Mutations in a nanobody modelled against a bacterial VapC toxin

The starting design was a 113-residue nanobody (VHH) that sat with its CDR2 and neighboring framework against two loops of a VapC family toxin from a bacterial type II toxin-antitoxin system. All structures and effects described here were computed, not measured by experiment.

Target sequence: MRILLDTHIVLWALADSPRLSARAREVLTDPANDCWVSSGSVWEIVIKVALGKHHLGFPLAQLEAAIAEAGFQSLDVTMRHALAVEYVKTPHADPFDRLLLAQCEVETLRLLTTDKSLSQLHVALAC

Starting nanobody sequence: EVQLVESGGGVVQPGGSLRLSCVASRITVSDRHMAWYRQTPGNQRDWLATIRESGSTIYADSVKGRFTVSRDNAKNTVYLQMNSLRPEDTALYYCRDFGDNYWGQGTLVTVSS

Residues are numbered sequentially along each chain, without an antibody scheme. In CDR2, binder R52, S54 and S56 met the target's L14 to D16 stretch. The second target loop, H55 to P59, lay against binder H33 in CDR1, T50 and I58 in CDR2, F98 in CDR3 and framework W47. Binder K64 formed a salt bridge with target E69, which also lay near the like-charged binder D61. Each mutant was made from the running best and compared with it.

The first mutant, I58S, replaced a CDR2 isoleucine that packed against target F58. The predicted effect was strongly negative, and no reliable binding pose emerged. A small polar serine probably could not cover the aromatic ring as isoleucine had.

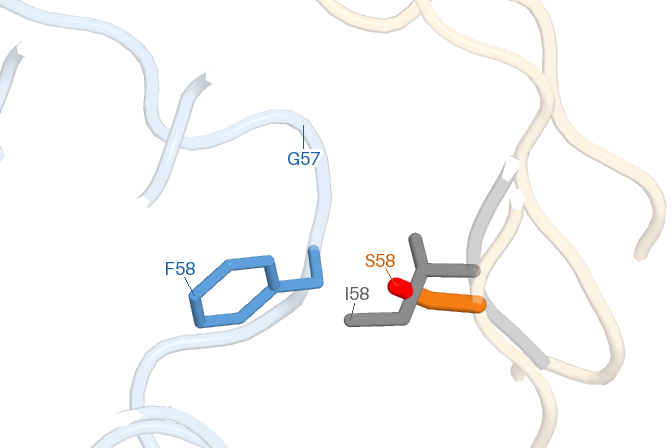
Binder mutation I58S near target G57 and F58, with the old side chain in gray, the new one in orange and target residues in blue. In every panel, a dashed line is a polar contact in that particular model; the text follows the consensus of the predictions, so the two can differ.

S54M removed a CDR2 hydroxyl that hydrogen bonded to target D16. The calculation favored it, and it became the running best. Methionine packed on target D16 and P18, while binder E53 reached target P18, binder H33 reached target A15, and binder F98 lost target F58. Nonpolar contact with the proline apparently outweighed the lost hydrogen bond.

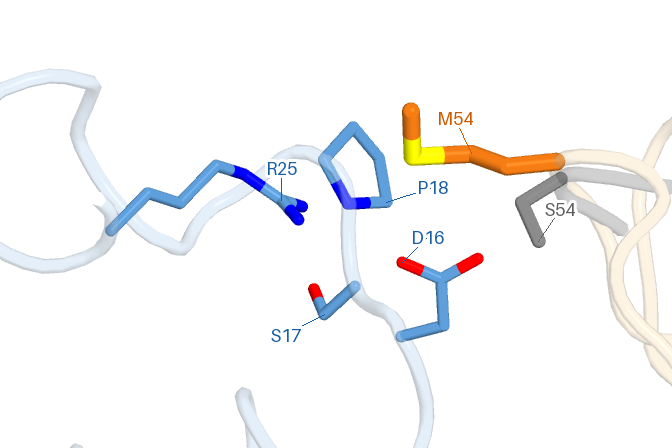
Binder mutation S54M with target D16, S17, P18 and R25.

R52K and G99A were introduced together. Binder R52 had hydrogen bonded to the backbone of target L14 and packed on A15 and D16, whereas binder G99 in CDR3 only grazed target H55. Predicted binding was much weaker. Both new residues kept the old contacts, which therefore did not explain the loss.

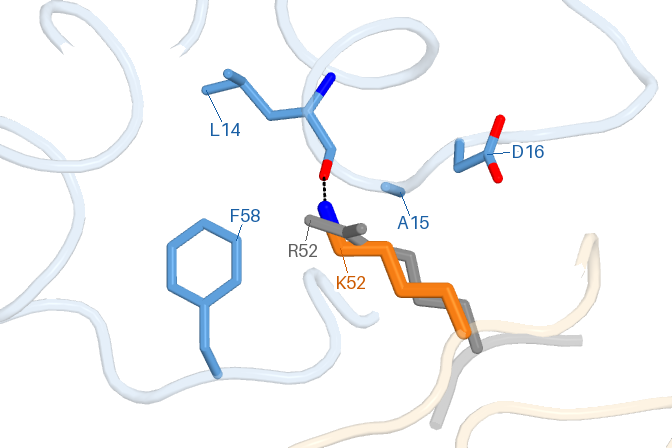
Binder mutation R52K with target L14, A15, D16 and F58.

I58A shortened the isoleucine lying against target F58. The calculation strongly disfavored it and gave no dependable pose. Since alanine is nonpolar yet fared like serine, the position seemed to need bulk as well.

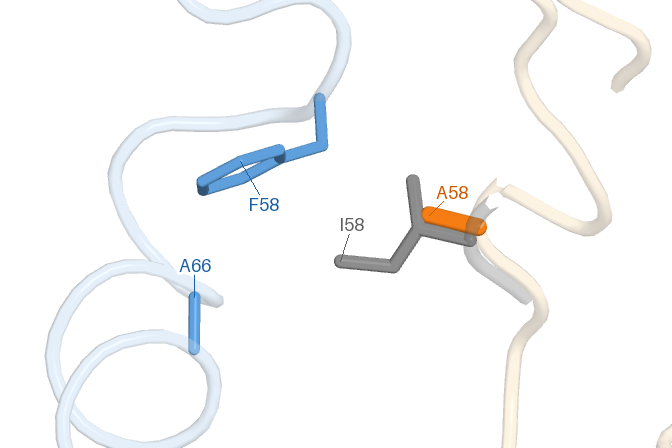
Binder mutation I58A with target F58 and A66.

F98W enlarged a CDR3 ring that now packed only on target G57. Predicted binding was essentially unchanged, and the mutation was not kept. Tryptophan spread across target H55, G57, F58 and P59, so broader contact was not enough by itself.

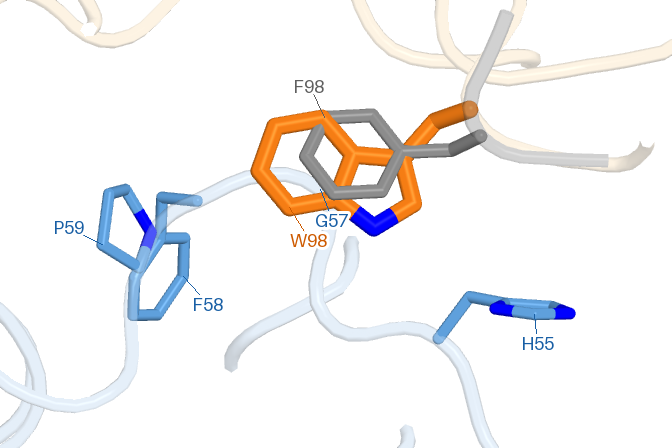
Binder mutation F98W with target H55, G57, F58 and P59.

The next mutant combined H33D, R52L and F98Y. The histidine had packed on target A15, H55 and G57, the arginine on the L14 to D16 stretch, and the phenylalanine on G57. The predicted effect was strongly negative, with no trustworthy pose. Leucine could not supply the arginine's hydrogen bond, and aspartate put a charge at a packing position, but the causes could not be separated.

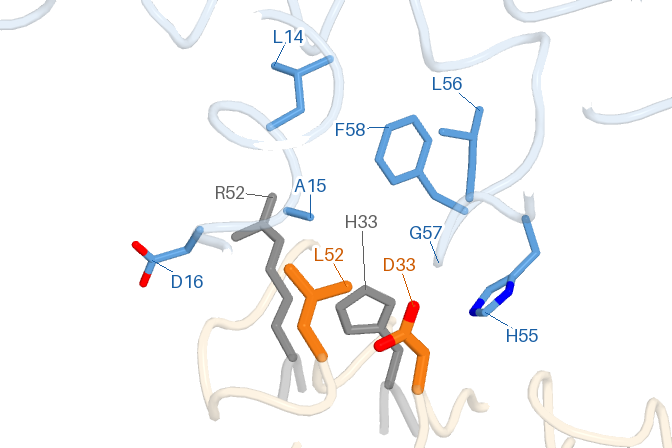
Binder mutations R52L and H33D with target L14 to D16 and H55 to F58.

R52F alone exchanged the arginine bonded to the backbone of target L14 for an aromatic ring. The calculation was indifferent, and the running best stood. Phenylalanine packed on target A15 and F58, while binder H33 lost target A15. The new packing plausibly offset the missing hydrogen bond.

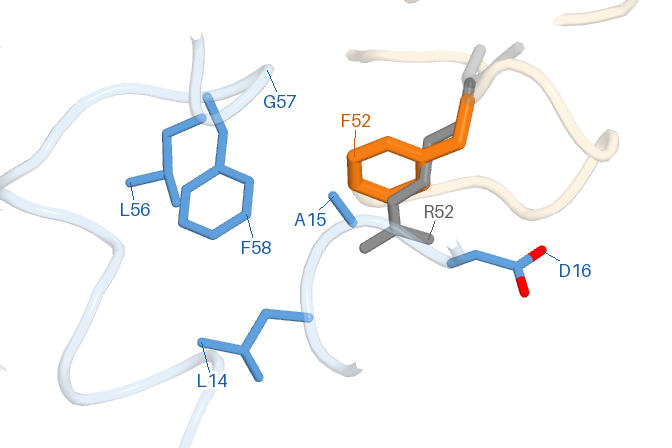
Binder mutation R52F with target L14 to D16 and L56 to F58.

M54F, S56K and G99T altered the methionine on target D16 and P18, the serine hydrogen bonded to D16, and the glycine beside H55. Predicted binding was weaker. Phenylalanine covered target A15 to P18, lysine only brushed A13 to D16, and threonine made a backbone hydrogen bond to H55. Binder R52 shifted from target A15 and D16 to F58, suggesting that the larger CDR2 residues had displaced it.

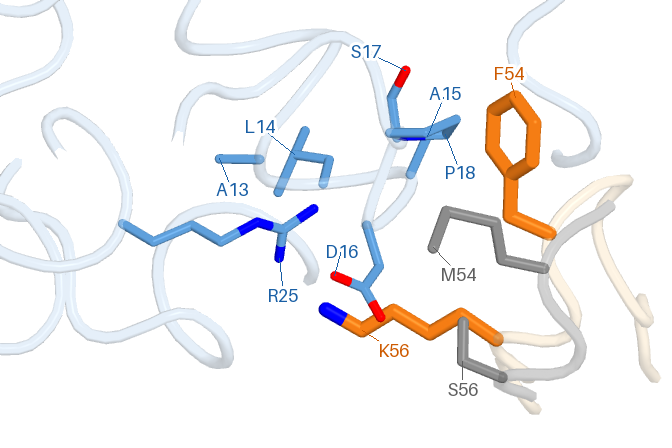
Binder mutations M54F and S56K with target A13 to P18 and R25.

S56K was then made alone, replacing the serine bonded to target D16. It was disfavored by the calculation. Lysine packed on D16 and made a backbone hydrogen bond to it, but formed no salt bridge. Its charge may have been poorly accommodated near binder R52, which occupied the same target stretch.

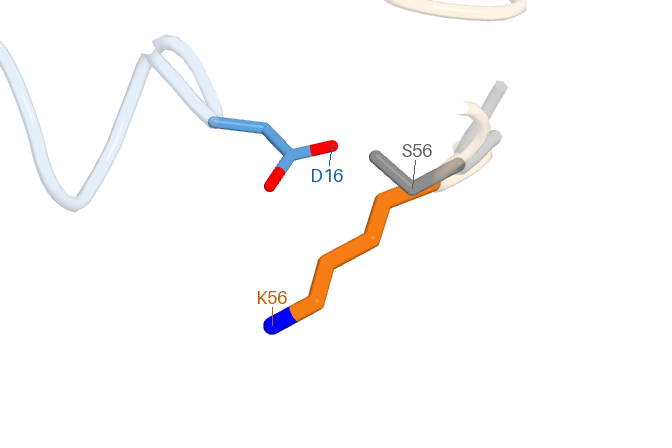
Binder mutation S56K with target D16.

S56G removed the side chain of that serine beside target D16 altogether. Predicted binding was much weaker. A backbone hydrogen bond to D16 remained, so the likely costs were the missing side-chain contact and a more flexible CDR2.

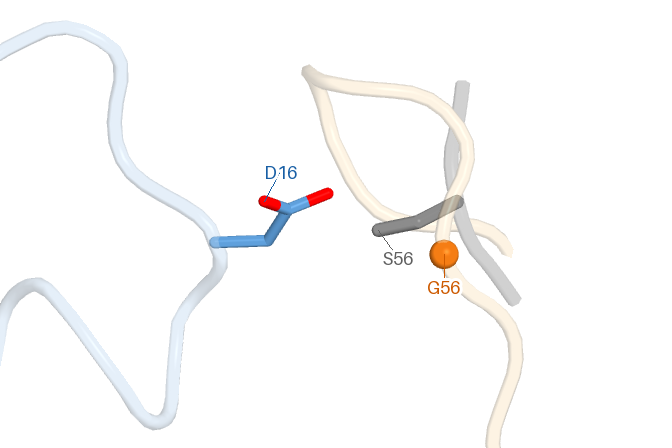
Binder mutation S56G with target D16.

R52W placed the largest aromatic residue where arginine met target L14, A15 and D16. The predicted effect was strongly negative, and the complex could not be modelled with confidence. Given that phenylalanine had been tolerated, the double ring was probably too large.

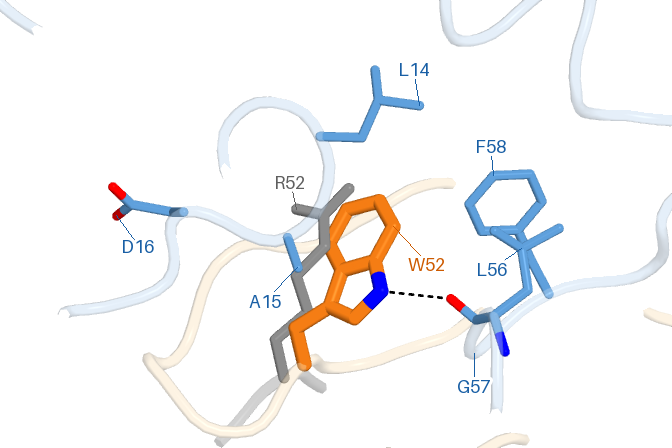
Binder mutation R52W with target L14 to D16 and L56 to F58.

H33N, M54S and F98Y changed the histidine on target A15, H55 and G57, the methionine on D16 and P18, and the phenylalanine on G57. The calculation strongly disfavored the set and yielded no reliable pose. Restoring serine undid an earlier gain, although either of the other mutations could also have contributed.

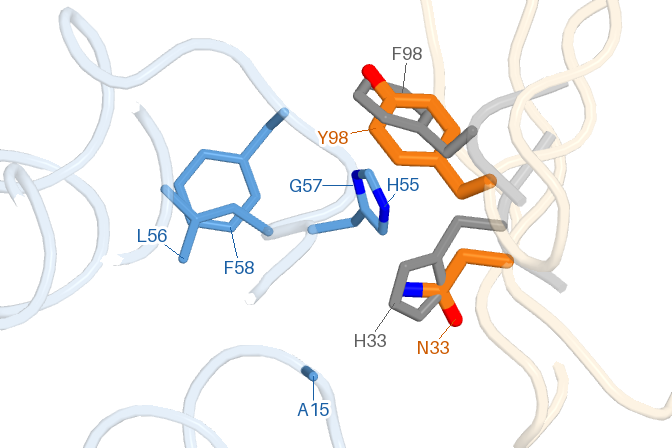
Binder mutations H33N and F98Y with target A15 and H55 to F58.

R52F, F98W and G99N were combined, replacing the arginine on target L14 to D16, the phenylalanine on G57 and the glycine beside H55. The predicted effect was positive, and all three were carried forward. Binder F52 packed on target A15, G57 and F58, binder W98 on target H55 and G57 to P59, and binder N99 on target H55. Binder H33 gained a hydrogen bond to the backbone of target H55. The first two mutations had been neutral singly, so the gain may have come from asparagine or from the combination.

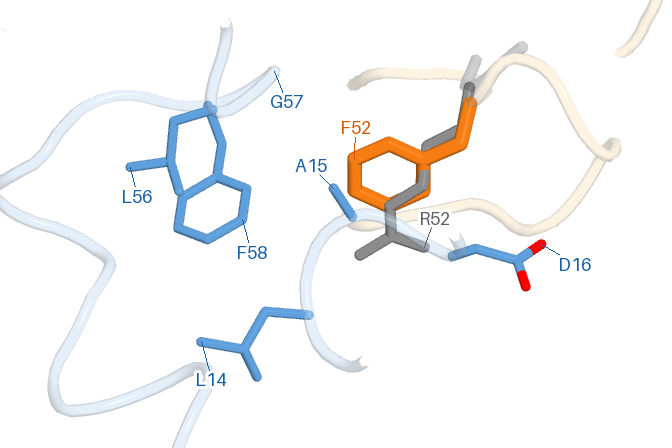
Binder mutation R52F with target L14 to D16 and L56 to F58.

H33R, I58T and N99K altered the histidine on target H55 and G57, the isoleucine on F58 and the asparagine on H55. Predicted binding was much weaker, with no credible pose. The loss of isoleucine matched the earlier results at that position, though two new positive charges near target H55 may have added to it.

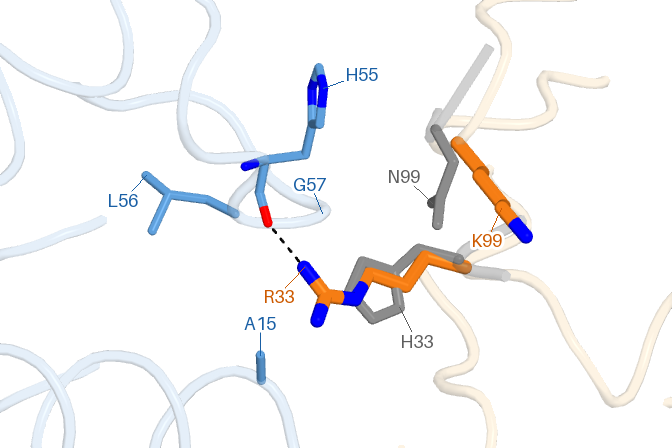
Binder mutations H33R and N99K with target A15, H55, L56 and G57.

F52L and N99E replaced the ring on target A15, G57 and F58 and the amide on H55. This pair was strongly disfavored by the calculation, and its pose was uncertain. Leucine may have filled the space between the target loops less well than a flat ring, but the glutamate could equally have been responsible.

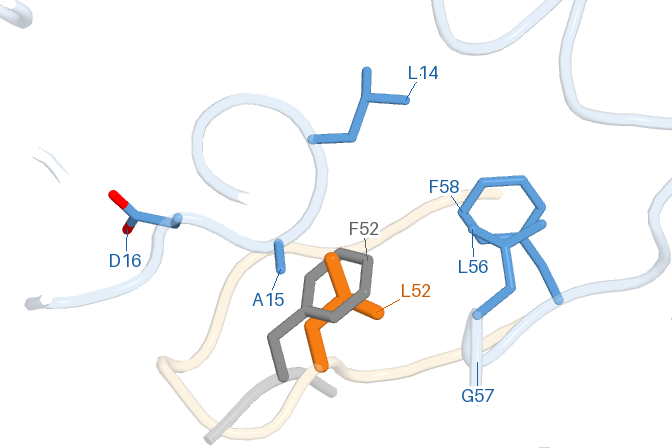
Binder mutation F52L with target L14 to D16 and L56 to F58.

S56K was made again on the current running best, in which the serine packed on target D16. Predicted binding was stronger, and the lysine was kept. It hydrogen bonded to the backbone of target A13 and L14 and packed on L14 and D16. The replacement of binder R52 had probably freed the L14 carbonyl and removed a competing positive charge, which would explain the reversal.

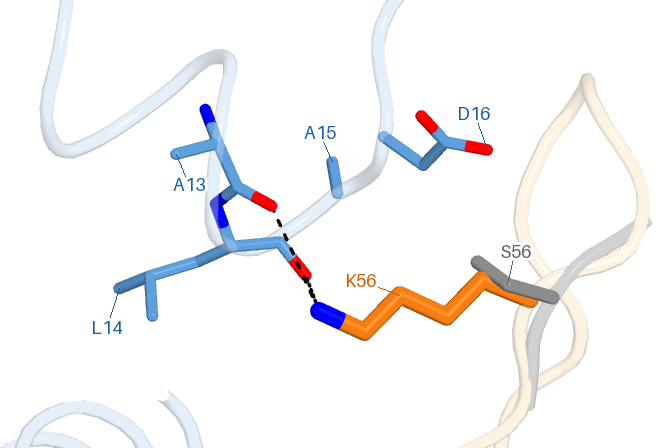
Binder mutation S56K with target A13 to D16.

F52Y and N99D added a hydroxyl to the ring on target A15, G57 and F58, and a charge to the residue that packed on and hydrogen bonded to H55. The predicted effect was strongly negative. Tyrosine bonded to the backbone of target L56 but left F58, and aspartate kept only the backbone hydrogen bond to H55. Either loss of packing could have mattered.

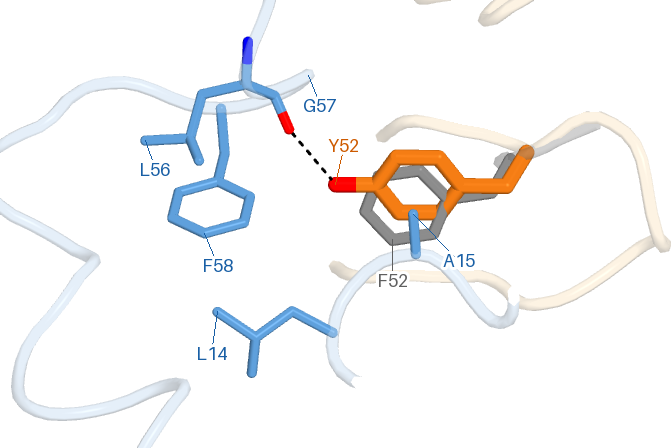
Binder mutation F52Y with target L14, A15 and L56 to F58.

H33F and W98D replaced the histidine on target H55 and G57, including its hydrogen bond to the H55 backbone, and the tryptophan spanning H55 to P59. The calculation favored the pair, which became the running best. Phenylalanine packed on target H55, L56 and G57, and aspartate packed on G57 and hydrogen bonded to its backbone. Binder F52 lost target G57, and binder N99 no longer packed on target H55. Nonpolar cover and a well-placed hydrogen bond may have been worth more than the broad tryptophan contact, although neither mutation was tested alone.

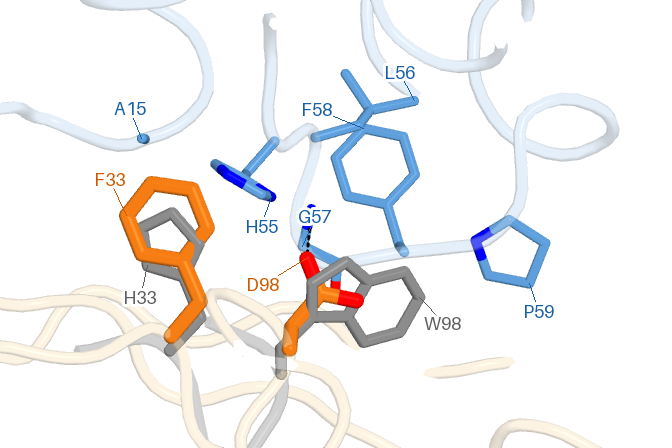
Binder mutations W98D and H33F with target A15 and H55 to P59.

This mutant was the best overall, carrying H33F, R52F, S54M, S56K, F98D and G99N relative to the start. Its predicted binding was much stronger than that of the starting design, and its interface was modelled with confidence.

Final nanobody sequence: EVQLVESGGGVVQPGGSLRLSCVASRITVSDRFMAWYRQTPGNQRDWLATIFEMGKTIYADSVKGRFTVSRDNAKNTVYLQMNSLRPEDTALYYCRDDNDNYWGQGTLVTVSS

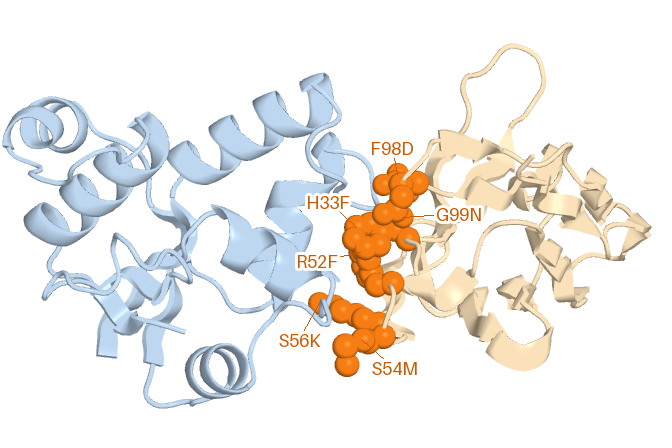
The final complex, with the target in pale blue, the binder in pale orange and side chains that differ from the start as orange spheres.

The predictions favored nonpolar cover of target F58 by binder I58 and F52, alongside the unvaried W47, and of target P18 by binder M54. They favored hydrogen bonds to exposed target backbone, from binder K56 to L14 once R52 was gone and from binder T50 and D98 to G57. Binder F33 and a neutral N99 completed the contact around target H55, while the untested binder E53 and K64 formed salt bridges with target R19 and E69. The calculations argued against small residues at binder position 58, glycine at 56, tryptophan at 52, and lysine at 56 alongside R52. Leucine, lysine or tyrosine at binder position 52 and charges at 33 or 99 were also disfavored, though only in combination with other mutations.